The binder covers one face of a helix, and the loops around it, on a carbonic anhydrase from Planctomycetota. Small alanine side chains line this face, with charged residues along its edge.

Target sequence: MIRAISIIGYGLMLVALSGCATTHGADASAPPQPLTPQAVLAELAAGNKRFATGQARHPHADPARRADVAAHGQHPIAAVVACSDSRVPVELVLDQGIGDLFVIRVAGNVCATDETGSIEYAVEHLQTPLVVVMGHSQCGAVTAVVQHAHEHGNIARLVARIEPAVEQVCHDHPELKEAALLDECIRANVWHGIEDLFMHSPDVAERVEGGTLQIVGAVYDLASGRVTWLGSHPRQAEWLAAALRTGPAPAPHHGSEPQAPAPR

Starting design, a 77-residue minibinder: SPLFDEDGLEVLRRLAKGDSDVAETARKLLEVQAAAEAAAEDGDEDGADASFDRLVDVLAEGDESTDEIFEAMRRRR

Predicted structure:
């Protein structure tokens, strides 16, 4: 099916993607699907367990499934940001099939403008209930930043998005070296990508606050095949509380925020 | 947070009727949900974690029945 993607550039001209501005309840999202974020997380964890133990089922890989999604569209259960590393085959790692995942791949699993836009598409237009930002062991992009590799051109711009995470780890944990340092930086880069989503996408933040979307971090181990599920970002509640205080002043309350979000 | 919400539970209850493999699987998932609700009412965090792990195990051992249930859930609006 050919999408009529226009030659129109970027910016505020995205009206064509959502059709005319006459959609009923322009601010209202479609109702959430019956699958909760927790049910989806359990399904992905189960799929990875099958993969890692050699019991993969390879569901939804048949011609009938392919024909069905072509005729009726996609309803992915999760959006997954993963590294472009050829050793990270997202559907295989999670034992999912055609139409099950909305996959975004970029070196170093960063969440920049294009990745954030892809995630917004999945959560807004497809009502996808879970976003996973998945790093992996021995990540070449994170390694390059840890080792201060001199990159140029667009590679340099790409890996620059990893630098804040690496700098934080080195500052907070100057004792870490070699493999232990790299492992912690891989984890920190996953968290930094999630932070970027919250800071740069009010739509994502609103859906998480409303409970219809969950964002989790994860790290895939190349050798064992196992994904370690990191859960929600530890500062998520703080960011959601801050967003409620700093929105446009539609409410005339003149005081401080009435309550901090639930503690972790 | 809940394993299944009310819309998802409605799907499970509908599919749980009869003697098919899908119905048996739907009943297992309803049982997992009931255990999770009991743990939540008691403030039993270990019981809630156990219920999530049980859900993972049911889905990991699943077959076409689990696929059919999840497909029924994702396509309803």
């Amino acid at each position: 099916m050919i999408r009529a993607i226009s030659i129109i550039g970027y910016g505020l001209m995205l009206v064509a993607l959502s059709g005319c501005a006459t959609t009923h309840g322009a601010d209202a999202s479609a109702p959430p699907q019956p699958l909760t974020p927790q049910a989806v997380l359990a399904e992905l964890a189960a799929g990875n367990k099958r993969f890692a133990t050699g019991q993969a089922r390879h569901p939804h890989a048949d011609p009938a499934r392919r024909a069905d999604v072509a005729a009726h569209g996609q309803h992915p259960i999760a959006a997954v940001v993963a590294c472009s590393d050829s050793r990270v085959p997202v559907e295989l790692v999670l034992d999912q099939g055609i139409g099950d995942l909305f996959v975004i791949r970029v070196a170093g699993n960063v969440c920049a403008t294009d990745e954030t836009g892809s995630i917004e598409y999945a959560v807004e237009h497809l009502q996808t209930p879970l976003v996973v930002v998945m790093g992996h062991s021995q990540c070449g992009a994170v390694t390059a930043v840890v080792q201060h590799a001199h990159e140029h051109g667009n590679i340099a711009r790409l890996v620059a998005r990893i630098e804040p995470a690496v700098e934080q780890v080195c500052h907070d944990h100057p004792e870490l070296k070699e493999a232990a340092l790299l492992d912690e930086c891989i984890r920190a880069n996953v968290w930094h990508g999630i932070e970027d989503l919250f800071m740069h996408s009010p739509d994502v933040a609103e859906r998480v606050e409303g409970g219809t979307l969950q964002i989790v971090g994860a790290v895939y181990d190349l050798a064992s095949g196992r994904v370690t599920w990191l859960g929600s970002h530890p500062r998520q509640a703080e960011w959601l509380a801050a967003a409620l205080r700093t929105g446009p002043a539609p409410a005339p309350h003149h005081g401080s925020e009435p309550q901090a979000p639930a503690p972790r | 947070s809940p394993l299944f919400d009310e819309d998802g539970l409605e799907v499970l209850r509908r599919l749980a009727k009869g003697d098919s493999d899908v119905a048996e699987t739907a009943r297992k998932l309803l049982e997992v949900q009931a255990a999770a609700e009991a743990a939540a009412e008691d403030g039993d965090e270990d019981g809630a974690d156990a219920s999530f792990d049980r859900l993972v195990d049911v889905l990991a051992e699943g077959d076409e029945s689990t696929d059919e249930i999840f497909e029924a859930m994702r396509r309803r609006r």

Binder helix 3 lays F52, L55, V56, L59 and A60 against the target helix, around A42 and A46. Binder helix 4 reaches target L35 and the loops bearing R57, H75 and D100, while the binder's N-terminal loop runs past target T36. All structures and binding outcomes here come from computation rather than measurement.

## Mutant 1: A60G

With A60G, the binder is predicted to bind less avidly than the starting design. In helix 3, A60 rests against target A46. Glycine only grazes target A46 and R50, and binder F70 also loses its contact with target A39. Removing the methyl group probably costs both packing and helix stability. The starting design remains the working design.

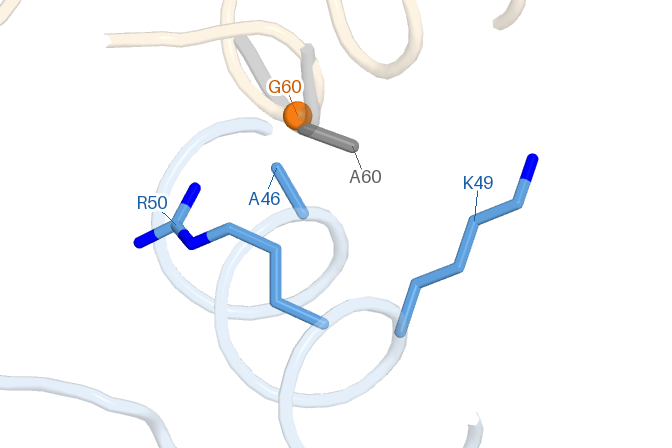
A60G beside target A46, K49 and R50, with the old side chain gray, the new one orange and target residues blue. These views use one predicted model apiece and draw its polar contacts as dashes; the discussion ignores those that don't recur across predictions.

## Mutant 2: N-terminal loop, helices 3 and 4

If the binder undergoes S1P, F4D, L59V and R74D, the complex is expected to form far less readily. No reliable pose emerges, so only the old contacts offer clues. Binder F4 covers target A39, binder L59 lies against target A42 and E43, and binder R74 forms a salt bridge with target D100. Aspartate at 74 could repel that partner, though its effect is not isolated.

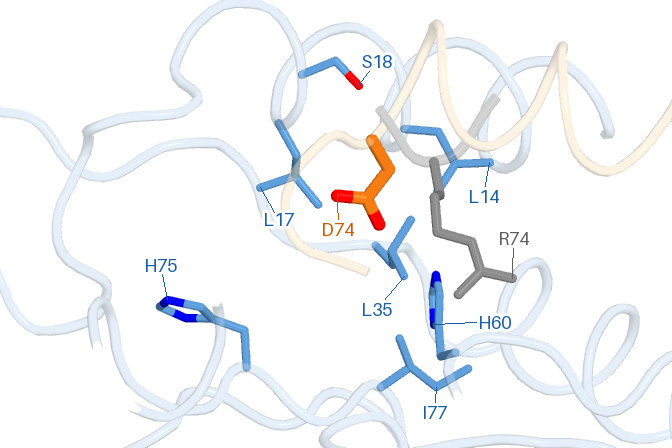
R74D with target L35, H60, H75 and I77.

## Mutant 3: near both termini

Consider D5M, G8V, R74S and R76L. Relative to the working design, predicted affinity is greatly lowered, and the binder cannot be placed with confidence. Serine is probably too short to reach target H75, I77 and D100 as R74 does. The other replacements may contribute by disturbing contacts around target Q33, P34 and T36.

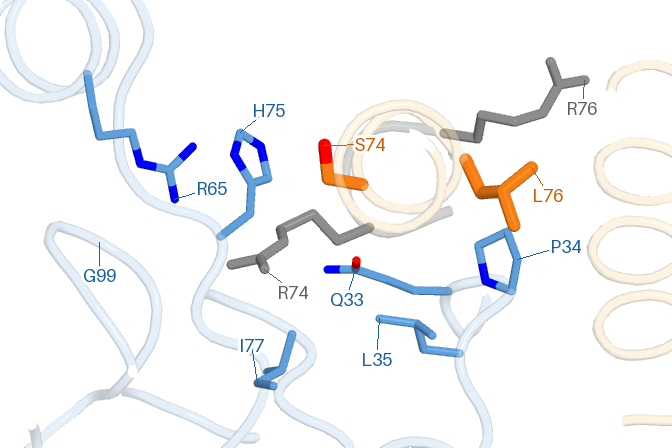
R74S and R76L laid onto the earlier pose, near target Q33, P34, H75 and I77.

## Mutant 4: helix 3 to the tail

When A60E, E64L, D67I and R77G are introduced, the modelled complex is much weaker. Binder E60 gains a salt bridge with target K49, while position 67 trades its bridge to target R57 for packing on target H60, I77 and D100. However, the pose shifts, and binder D5, D7 and F52 lose contacts with target T36, P34 and Q38, respectively. The local gains seem not to repay that displacement.

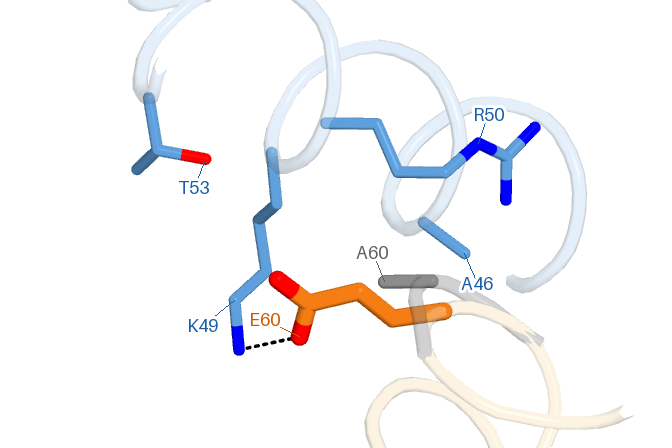
A60E near target A46, K49 and R50, with the old binder laid onto the new pose.

## Mutant 5: helices 3 and 4

With V56N, L59N, A60Q and E64K, the binder is predicted to bind far less avidly. No dependable pose is found. In the working design, V56, L59 and A60 form a nonpolar strip over target A42, A45 and A46. Amides there would plausibly shed water without finding hydrogen-bond partners among the target's methyl groups.

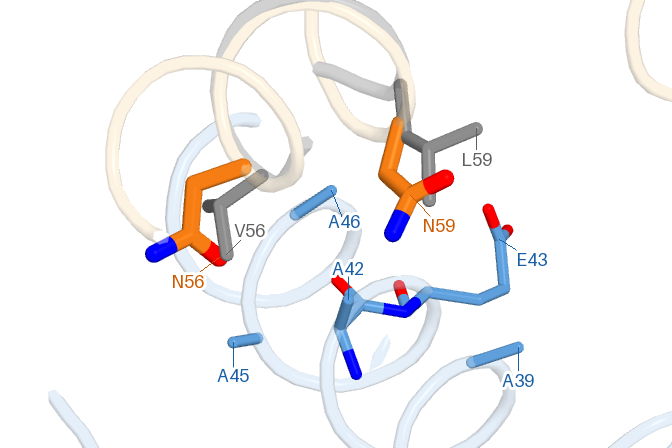
L59N and V56N laid onto the earlier pose, with target A42, E43, A45 and A46.

## Mutant 6: positions 2, 4, 56 and 64

If the binder takes on P2Y, F4W, V56L and E64D, the complex is computed to form much less readily. Its geometry is too uncertain to read new contacts. Binder F4 and V56 already touch the target's alanines, and binder P2 skims target T36 and Q38, so larger side chains may crowd the interface.

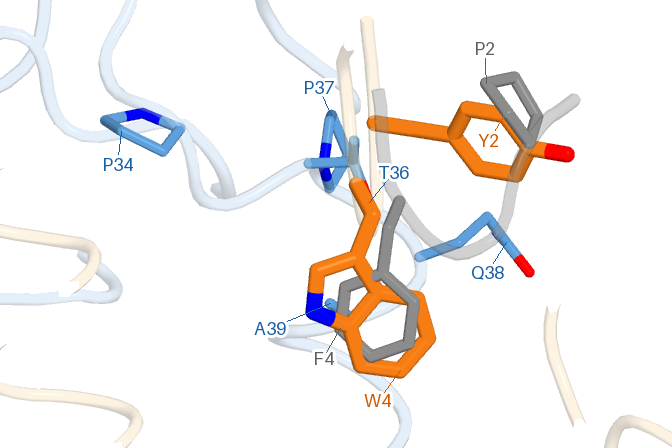
P2Y and F4W laid onto the earlier pose, beside target T36, Q38 and A39.

## Mutant 7: F70M

Consider F70M. Predicted affinity is raised relative to the working design. In helix 4, F70 presses on target L35, A39 and E43, whereas methionine only brushes them. Binder A60 now reaches target K49, and binder R74 gains packing on target P32 and a backbone hydrogen bond with target Q33. Losses include the salt bridge from binder E71 to target R65. A flexible side chain may let its neighbours settle better than a rigid ring does. F70M is carried forward.

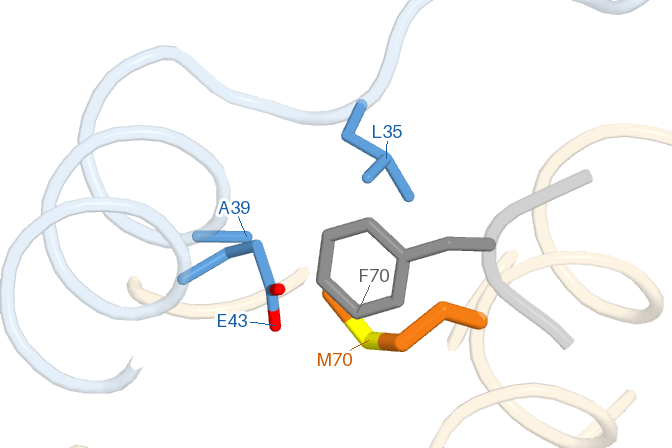
F70M with target L35, A39 and E43.

## Mutant 8: positions 2, 42, 52 and 66

When P2R, D42A, F52I and T66G are introduced into the binder, the predicted complex is far weaker. The F52 ring in helix 3 spans target Q38, L41 and A42, but isoleucine keeps no lasting contact. The other replaced positions have little or no contact before or after. The lost ring is thus a likely cause, although glycine may also loosen helix 4.

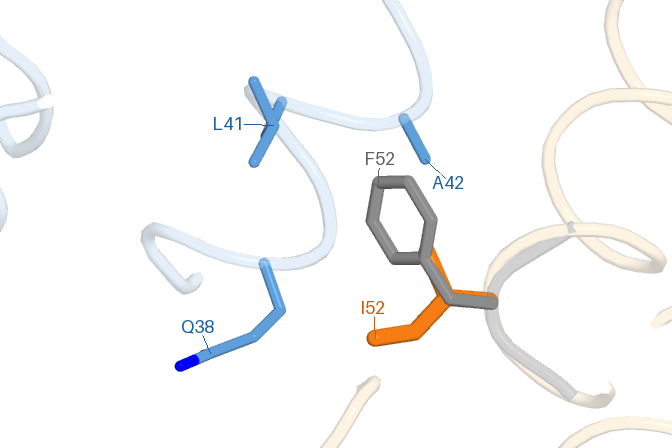
F52I with target Q38, L41 and A42.

## Mutant 9: N-terminal loop and helix 4

With L3V, D67S, R74K and R75P, the binder is expected to bind much less avidly. The pose shifts. Binder V3 keeps the backbone hydrogen bond to target T36, and binder K74 pairs with target D100. However, serine gives up the salt bridge to target R57, and proline loses the contacts with target A30 and P32. Proline may also distort the end of helix 4.

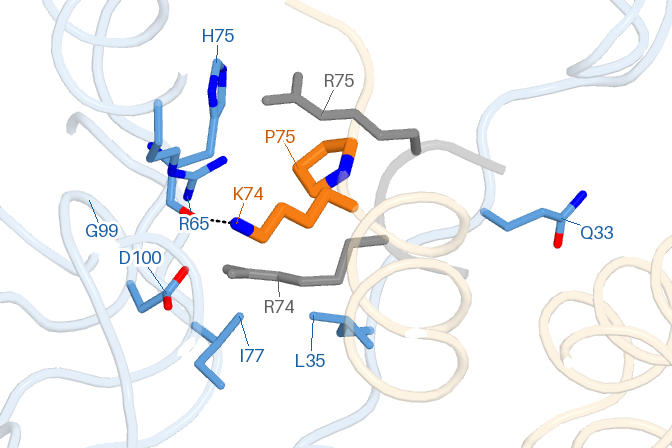
R74K and R75P near target Q33, H75 and D100, with the old binder laid onto the new pose.

## Mutant 10: loops and helix 3

If the binder undergoes L3T, D57Q, D63Y and R76K, the complex is predicted to form far less readily. The binder adopts a different pose, with its Y63 against target K49 and R226. The replaced positions lose their backbone hydrogen bonds to target T36 and R57, salt bridge to target K49 and packing on target Q33. Together, these peripheral contacts may help set the binder's orientation.

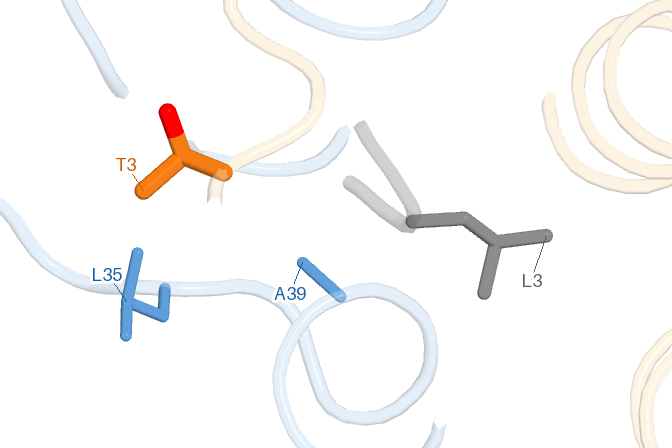
L3T near target L35 and A39, with the old binder laid onto the new pose.

## Mutant 11: positions 3, 52, 59 and 63

Consider L3F, F52T, L59V and D63A. Computed affinity falls far below that of the working design, and no trustworthy pose appears. Binder F52 and L59 flank target A42. Threonine and valine are shorter and β-branched, so they may both reach less far and support helix 3 less well.

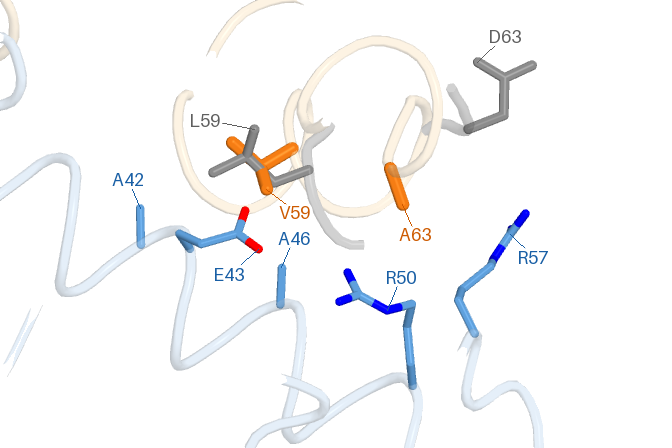
L59V and D63A with target A42, E43, R50 and R57.

## Mutant 12: positions 61, 69, 75 and 76

When E61D, I69V, R75Y and R76G are introduced, the modelled complex is tighter. Binder Y75 lies against target H75, whereas the arginine reached target A30 and P32. Binder G76 retains only a glancing contact with target Q33, binder D61 skims target R57, and binder V69 makes no steady contact.

Elsewhere, binder D67 exchanges its salt bridge with target R57 for a hydrogen bond to target H60. Binder E71 packs on that histidine and regains target R65, while binder R74 releases target P32 and Q33. Helix 4 may sit better against the histidines, but no single replacement can be credited. All four enter the working design.

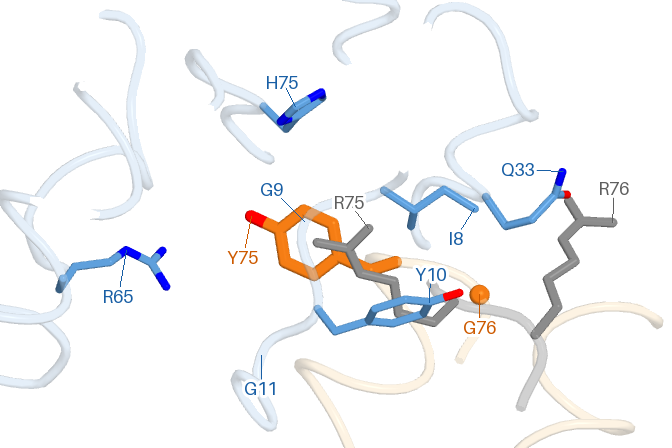
R75Y and R76G with target Q33, R65 and H75.

## Mutant 13: D67I

With D67I, the binder is predicted to bind about as before. In helix 4, aspartate hydrogen-bonds to target H60, while isoleucine nestles against target R57, P59 and H60. Binder E71 picks up a hydrogen bond to the histidine, and binder D61 and E64 gain salt bridges with target K49 and R57. These exchanges appear to balance, suggesting that D67I alone may not explain mutant 4. The working design keeps D67.

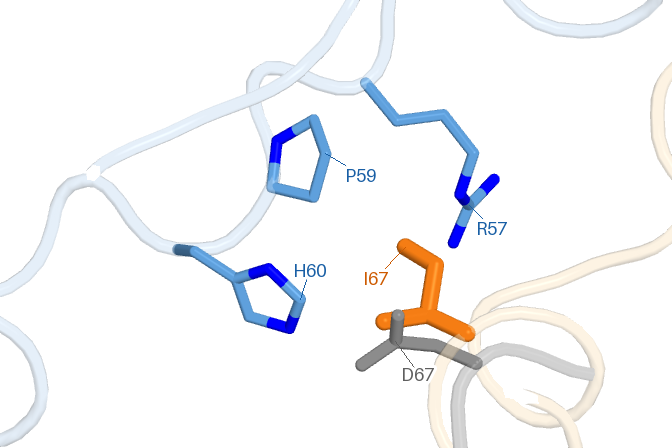
D67I with target R57, P59 and H60.

## Mutant 14: positions 56, 68, 71 and 77

If the binder receives V56F, E68D, E71D and R77E, the complex is expected to form less readily. In a shifted pose, binder F56 touches target K49 instead of A42, and binder D57 loses its salt bridge to that lysine. Binder D71 hydrogen-bonds to target H60 but lacks the bridge to target R65. Positions 68 and 77 make no steady contact, so added bulk at 56 and shorter reach at 71 are the likelier causes.

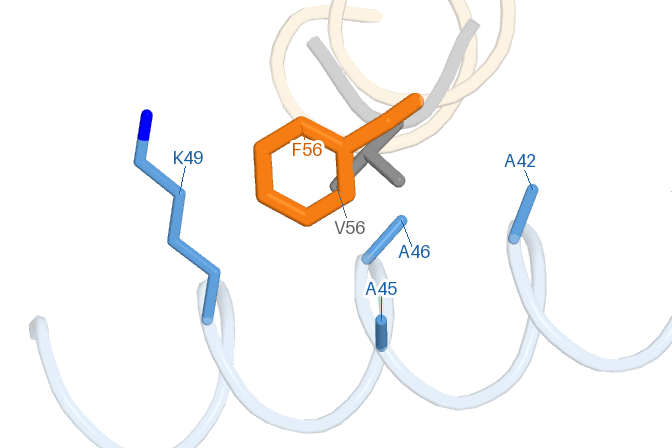
V56F with target A42, A45, A46 and K49.

## Mutant 15: positions 1, 60, 74 and 77

Consider S1Y, A60W, R74V and R77L. Against the working design, predicted affinity is sharply lowered. Valine keeps the contact with target L35 but loses the arginine's packing on target I77, hydrogen bonds to the target backbone at H75 and G99, and salt bridge with target D100. Binder W60 spreads over target A46, K49 and R50, and its bulk may contribute to the accompanying shift in pose.

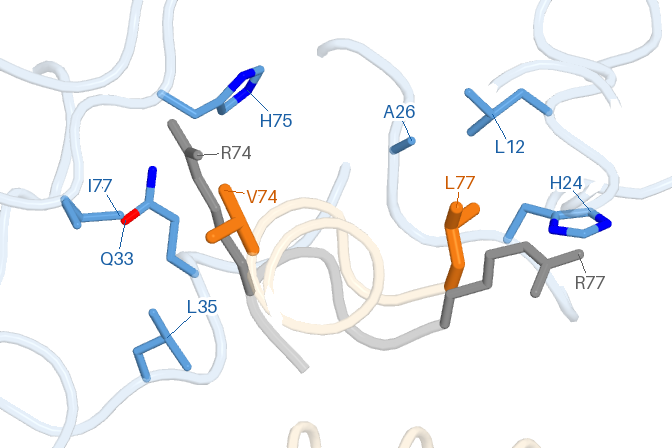
R74V and R77L with target Q33, L35, H75 and I77.

## Mutant 16: positions 3, 57, 71 and 72

When L3I, D57G, E71D and A72R are introduced, the computed complex is weaker. Binder I3 preserves the backbone hydrogen bond to target T36, and binder R72 finds no lasting partner. Binder positions 57 and 71 lose their salt bridges to target K49 and R65. The same bridges disappear in mutant 14, which supports a role for them without separating their effects.

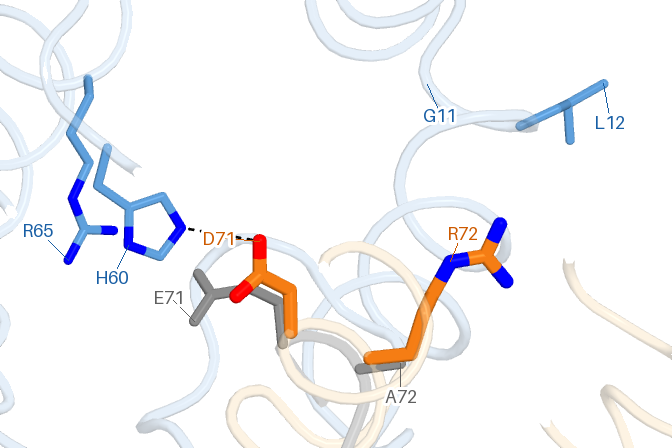
E71D and A72R with target H60 and R65.

## Mutant 17: positions 52, 55, 59 and 70

With F52Y, L55D, L59I and M70F, the binder is predicted to bind far less avidly. Binder Y52 keeps target A42 but loses Q38 and L41. Binder D55 abandons the leucine's contact with target A42, and binder I59 still packs but lacks the backbone hydrogen bond to target R50. Charge probably suits this nonpolar face poorly, and reversing F70M may add to the cost.

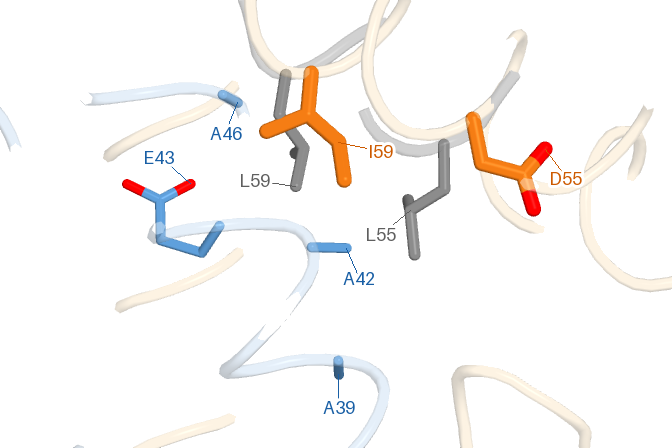
L59I and L55D with target A39, A42, E43 and A46.

## The resulting design

The best design overall is mutant 12, which carries E61D, I69V, F70M, R75Y and R76G. It is predicted to bind far better than the starting design, and its interface is modelled with confidence.

Final sequence: SPLFDEDGLEVLRRLAKGDSDVAETARKLLEVQAAAEAAAEDGDEDGADASFDRLVDVLADGDESTDEVMEAMRYGR

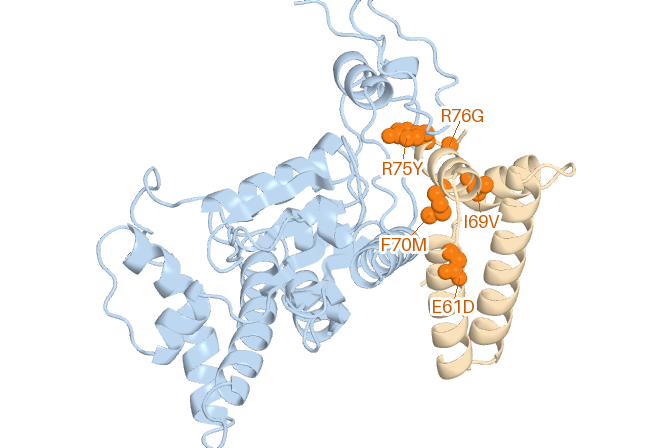
The whole final complex, with the target pale blue, the binder pale orange and side chains that differ from the start as orange spheres.

## What this target wants

The predictions favor a closely fitted nonpolar strip against the target's alanine-rich helix: binder F52, L55, V56, L59 and A60, with F4 alongside. At binder position 70, near target L35, they prefer flexible methionine to phenylalanine.

Around this strip, they favor charged side chains that can reach a partner: binder D57 for target K49, binder E71 for target R65, and binder R74 for target D100 and the nearby backbone. Binder Y75 offers a ring to target H75, while binder position 67 accepts either aspartate or isoleucine.

They disfavor glycine at binder position 60. With less certainty, because these replacements come in groups, they also disfavor polar or oversized residues in the strip, β-branched residues at 52 and 59, shorter side chains at 71 and 74, and proline in helix 4.